The target is the transcription factor PRE4 from Arabidopsis thaliana.

Target sequence: MSSRKSRSRQTGASMITDEQINDLVLQLHRLLPELANNRRSGKVSASRVLQETCSYIRNLSKEVDDLSERLSQLLESTDSAQAALIRSLLMQ

Starting nanobody, numbered sequentially along the chain: EVQLVESGGRLVRTGGSLRLSCAASGDLSGVIAIGWFRQAPGKEREVVAEISTSSGSTWHADFVKGRFTISRDNAKNTVYLQMNSLKPEDTAVYYCAAMVLLPDGYYEDHWGQGTQVTVSS

Predicted complex (target, then binder):
Amino acid sequence: MSSRKSRSRQTGASMITDEQINDLVLQLHRLLPELANNRRSGKVSASRVLQETCSYIRNLSKEVDDLSERLSQLLESTDSAQAALIRSLLMQ
Amino acid sequence: EVQLVESGGRLVRTGGSLRLSCAASGDLSGVIAIGWFRQAPGKEREVVAEISTSSGSTWHADFVKGRFTISRDNAKNTVYLQMNSLKPEDTAVYYCAAMVLLPDGYYEDHWGQGTQVTVSS
Repeated sequence: MSSRKSRSRQTGASMITDEQINDLVLQLHRLLPELANNRRSGKVSASRVLQETCSYIRNLSKEVDDLSERLSQLLESTDSAQAALIRSLLMQ
Repeated sequence: EVQLVESGGRLVRTGGSLRLSCAASGDLSGVIAIGWFRQAPGKEREVVAEISTSSGSTWHADFVKGRFTISRDNAKNTVYLQMNSLKPEDTAVYYCAAMVLLPDGYYEDHWGQGTQVTVSS
């Protein structure tokens, strides 16, 4: 089988093979909750796996931002000996 | 289309060992991975282990780390799951599945019928 199509995708110092693409899709497919639920007759494209990966990453980033804001609000609203102690420990 | 037939599931005692087999036949073109999945009663199906058919690289879920080992006999188109140190929590129907890259560029899973593994206390 010709490999020219997979080699033409290379844009950097190294080429990415079809085998490497398939392995990446396999690994990502295992990690994505919506794809990992094993829809019996479903098909998925590499483009769909990539889109779902990006969406998952954005959602995780939002969760981190939300948790950071909640921590900041808790520390400010508490403004107690516990919060002051935590702040003093972070200054060490 | 690829055909998958599991075998080897049976009743074993806690701490025991068992080897499952998955014989692959039919149209094997496009198969990029073969793996084992399991489904316990009332739970969602979960991936246990997979092996790439091209690179031979393997992957195992954390909950079976060190206890289960996936392997492949290329000459017989057979994938095995060696299961050691079995626990009652490993009781499930074990399915073999192949991930196939289709000519249109889509990936699709093909499933066997499943084999029952029961681990008694």

All structures and binding effects here are computed predictions, not experimental findings.

## Mutant 1: M99L

Problem: Classify the predicted effect of the binder change M99L on affinity: enhancing, neutral or detrimental?

Solution: Detrimental, so the starting design remains the baseline. In CDR3, M99 rests against target L26 and H29. Leucine keeps L26 but trades H29 for R39, while binder E50 loses touch with target L26. New framework contacts with target R40 do not compensate. The flexible, unbranched methionine may simply fit better.

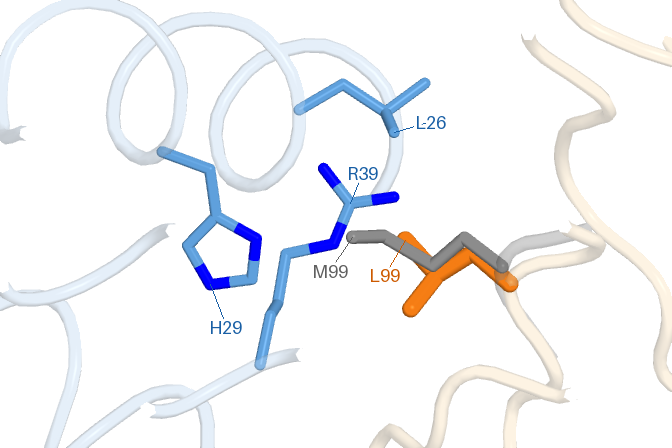
M99L with target L26, H29 and R39, showing the old side chain in gray, the new in orange and the target residues in blue. These views use one predicted model apiece and draw its polar contacts as dashes; the discussion ignores those that don't recur across predictions.

## Mutant 2: A33M

Problem: Is it correct to say that A33M outperforms the baseline in predicted binding?

Solution: No, it underperforms by a wide margin and is dropped. A33 in CDR1 sits against target L26, and with methionine there the binder has no reliable placement. The likely reason is that a space suited to a methyl group cannot hold a long side chain.

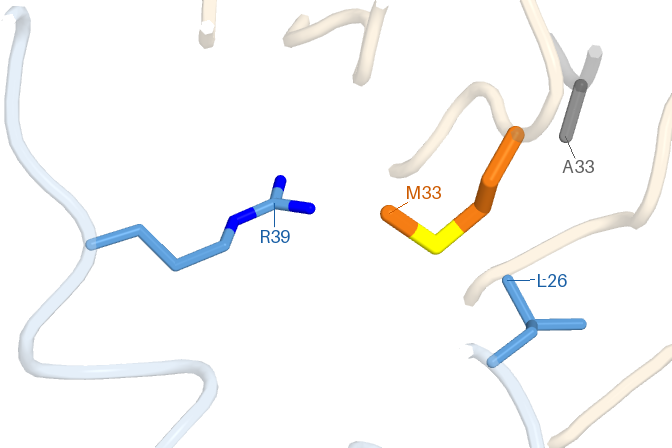
A33M with target L26 and R39.

## Mutant 3: L101Q

Problem: Does L101Q do anything to modelled binding at all?

Solution: Not really, and the baseline stands. L101 in CDR3 only grazes target N22, whereas glutamine's amide hydrogen-bonds to it. Elsewhere, among other adjustments, binder I32 replaces E50 against target L26. The new bond may only repay the cost of taking both amides out of water.

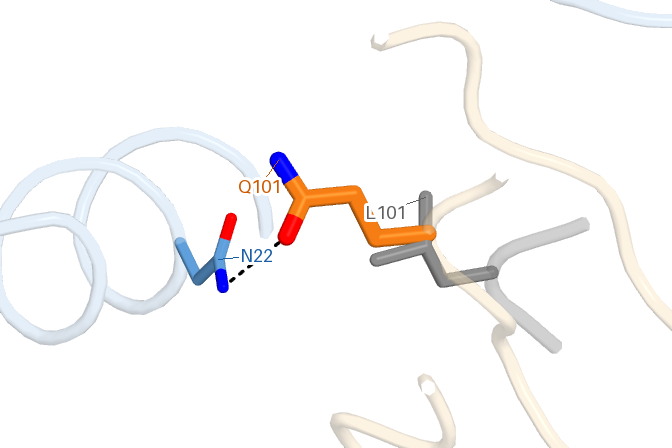
L101Q with target N22.

## Mutant 4: S55D

Problem: Explain whether S55D is expected to gain or lose affinity compared with the baseline.

Solution: It gains predicted affinity and becomes the baseline. S55 in CDR2 makes a backbone hydrogen bond to target E19, while aspartate finds no lasting partner. The binder shifts, bringing its I32 onto target L26 and its framework V47 against target A36, with a backbone hydrogen bond to N37. Binder E50 and M99 leave target L26 and H29, respectively. The benefit probably comes from this repositioning.

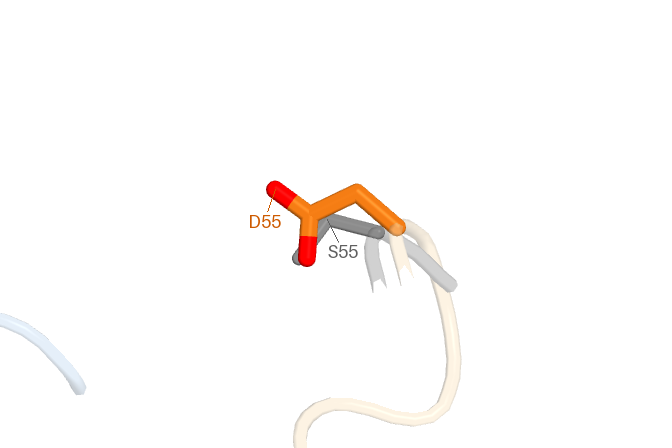
S55D, with the old binder laid onto the new pose and no target residue near enough to draw.

## Mutant 5: M99L

Problem: With S55D in place, is the prediction gain, loss or no change from M99L?

Solution: A large loss, so methionine stays. Binder M99 now lies against target R39, and leucine leaves no convincing model of the complex. Leucine fares worse from both poses, suggesting that this position depends on shape as well as hydrophobicity.

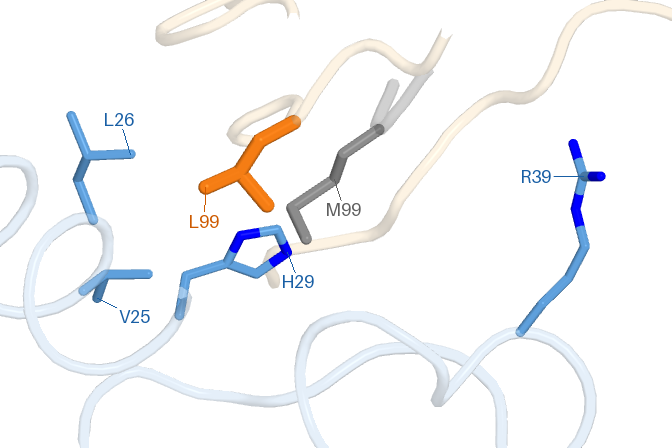
M99L with target V25, L26, H29 and R39.

## Mutant 6: L102D

Problem: Does L102D compromise recognition of the target?

Solution: No, predicted recognition is essentially unaffected, and the change is not kept. L102 in CDR3 leans on target K43. Aspartate forms a salt bridge with that lysine, but binder D104 loses its own. One charge pair apparently substitutes for the other.

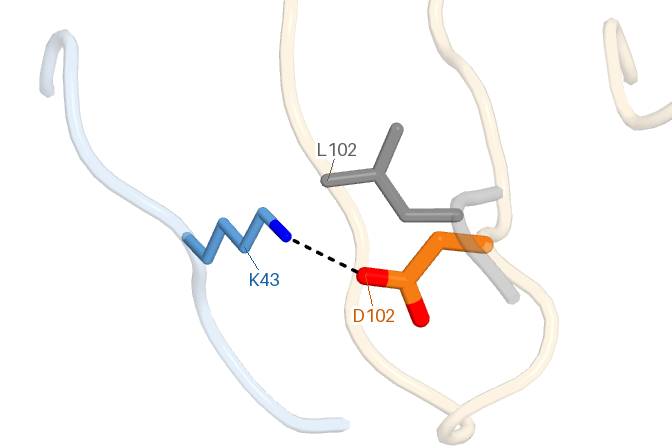
L102D with target K43.

## Mutant 7: E108W

Problem: Is the computed effect of E108W on affinity enhancing, neutral or detrimental?

Solution: Strongly detrimental, so the baseline holds. E108 in CDR3 lies alongside target K43, and the tryptophan mutant cannot be placed with confidence. Adding a bulky ring and removing a negative charge beside the lysine could both contribute.

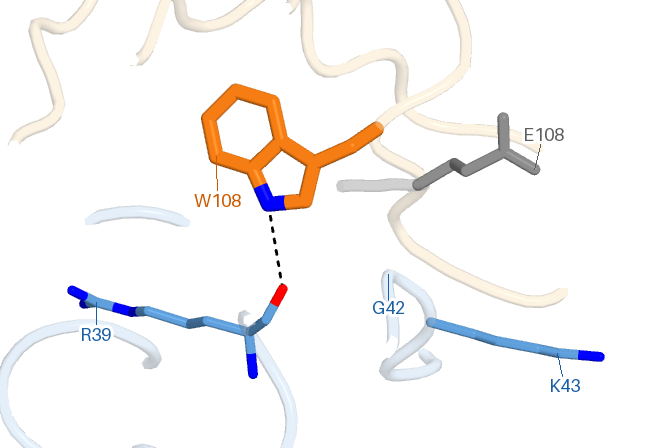
E108W with target R39, G42 and K43.

## Mutant 8: D104Q

Problem: Is it correct to say that D104Q beats the baseline in modelled binding?

Solution: No, it underperforms and is set aside. D104 in CDR3 forms a salt bridge with target K43, whereas glutamine makes no persistent contact. A neutral amide presumably cannot replace the carboxylate's attraction to this basic loop.

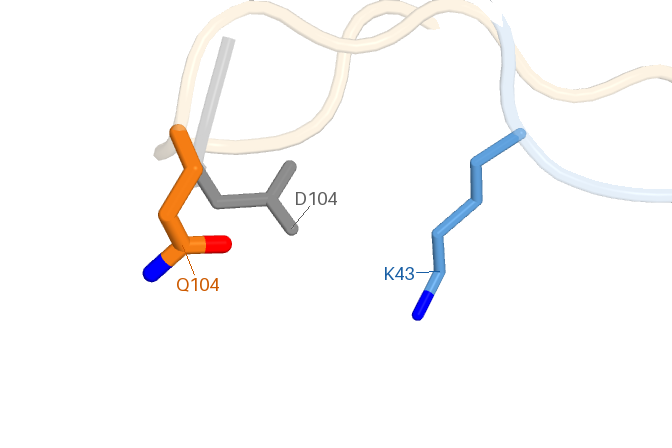
D104Q with target K43.

## Mutant 9: T58I

Problem: Does T58I do anything to predicted binding?

Solution: Not really, so threonine stays. Either residue at this CDR2 position only brushes target R30, which may explain the tolerance. Binder W59 loses its hydrogen bond to the backbone of target R30 and its contact with P33, and binder D55 nears the like-charged target D23, yet no net cost shows.

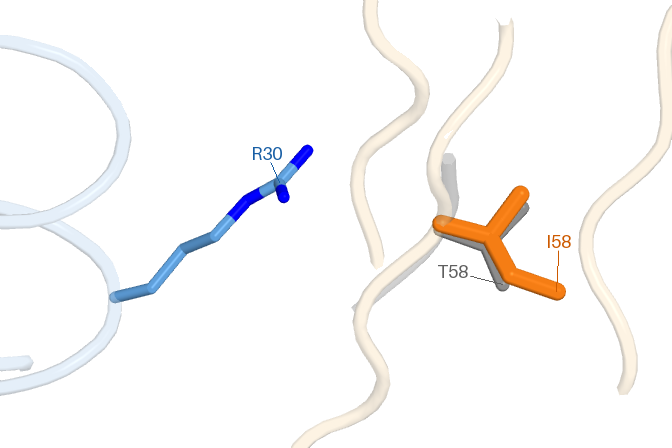
T58I with target R30.

## Mutant 10: I51E

Problem: Explain whether I51E gains or loses affinity relative to the baseline.

Solution: It loses predicted affinity and is discarded. This CDR2 position hardly reaches target R30 before or after, so glutamate earns no salt bridge. Binder D55 approaches target D23, but that also happens harmlessly with T58I. The contacts leave the loss unexplained, though isoleucine may support the nanobody's own fold.

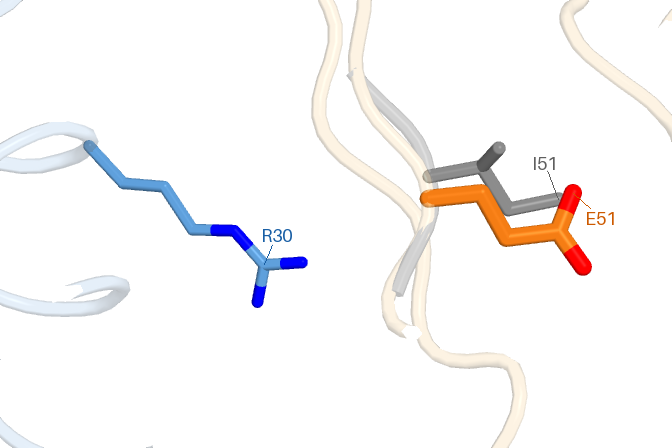
I51E with target R30.

## Mutant 11: L102E

Problem: Gain, loss or no change in computed binding from L102E?

Solution: No appreciable change, and leucine is retained. Glutamate gives up most of leucine's contact with target K43 and forms no salt bridge. As with L102D, binder V47 meets target P33, and binder E50 replaces I32 against target L26. Position 102 appears to accept either leucine or an acid.

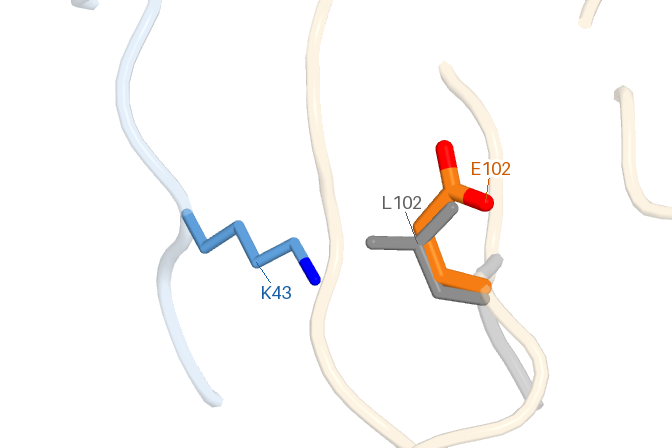
L102E with target K43.

## Mutant 12: Y106Q

Problem: Does Y106Q compromise recognition of the target?

Solution: No, predicted recognition improves slightly, and this mutant becomes the baseline. Y106 in CDR3 covers target K43, V44 and S45, of which glutamine keeps K43 and V44. Binder V47 gains target P33, while binder D104 loses its salt bridge to target K43. The ring seems dispensable, though the contacts do not clearly explain the small gain.

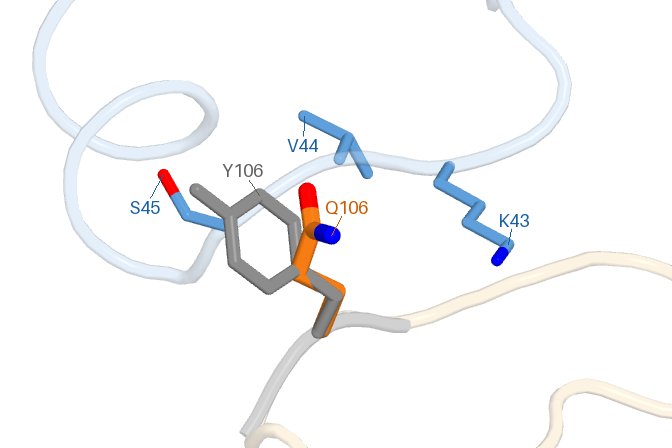
Y106Q with target K43, V44 and S45.

## Mutant 13: E50D

Problem: Classify the expected effect of E50D on affinity: enhancing, neutral or detrimental?

Solution: Enhancing, and the change joins the baseline. E50 in CDR2 forms a salt bridge with target R30. Aspartate preserves it and also nestles against the arginine, although binder E108 slips off target K43. Being one methylene shorter, it plausibly allows a closer fit with the same charge.

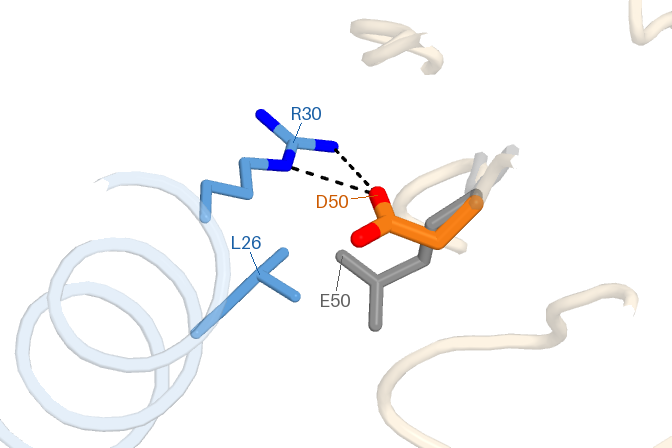
E50D with target L26 and R30.

## Mutant 14: D104W

Problem: Is it correct to say that D104W outperforms the baseline in predicted binding?

Solution: No, it underperforms slightly and is not adopted. Binder D104 now only skims target K43, and tryptophan finds no stable partner. Binder E108 regains target K43, but binder Q106 loses target V44. The penalty may be milder than for D104Q because no salt bridge remains to be broken.

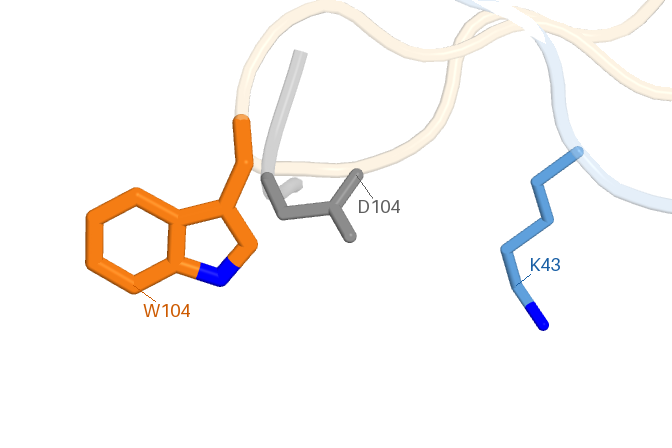
D104W with target K43.

## What the predictions favor

The best design in the series is S55D+Y106Q+E50D. Its predicted binding is far better than that of the start, and its interface is modelled with moderate confidence.

Final sequence: EVQLVESGGRLVRTGGSLRLSCAASGDLSGVIAIGWFRQAPGKEREVVADISTSDGSTWHADFVKGRFTISRDNAKNTVYLQMNSLKPEDTAVYYCAAMVLLPDGQYEDHWGQGTQVTVSS

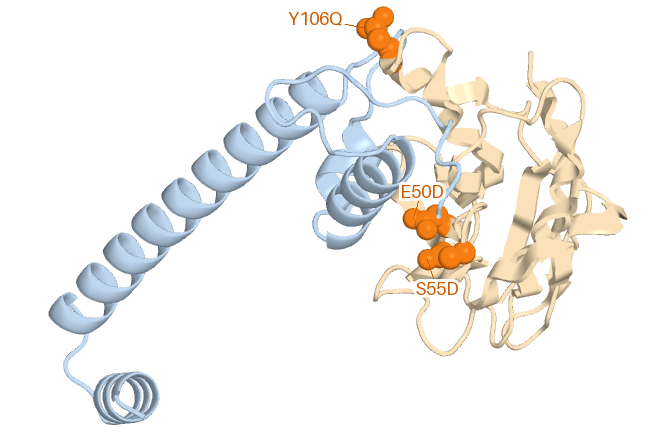
The final complex, with the target in pale blue, the binder in pale orange and the side chains of S55D+Y106Q+E50D as orange spheres.

Along the target's helical surface, the predictions favor a small residue at binder position 33 against target L26, a short acid at 50 against target R30, and methionine at 99 against target V25 and R39. Aspartate is preferred at 55, apparently for its effect on the pose. Binder S57 and W59 also hold target R30, binder V47 meets target P33, A36 and N37, and binder Y107 spans target N22, V25, V44 and A46, although no mutant tests these positions.

Facing the target's basic loop, the predictions favor keeping CDR3's acids: D104 and E108 near target K43, and the untested D109 paired with target R39. Glutamine has a slight edge over tyrosine at binder position 106, while 58, 101 and 102 tolerate the changes tried. The binder changes to avoid are added bulk at 33, leucine at 99, glutamate at 51, tryptophan at 108 and loss of the acid at 104.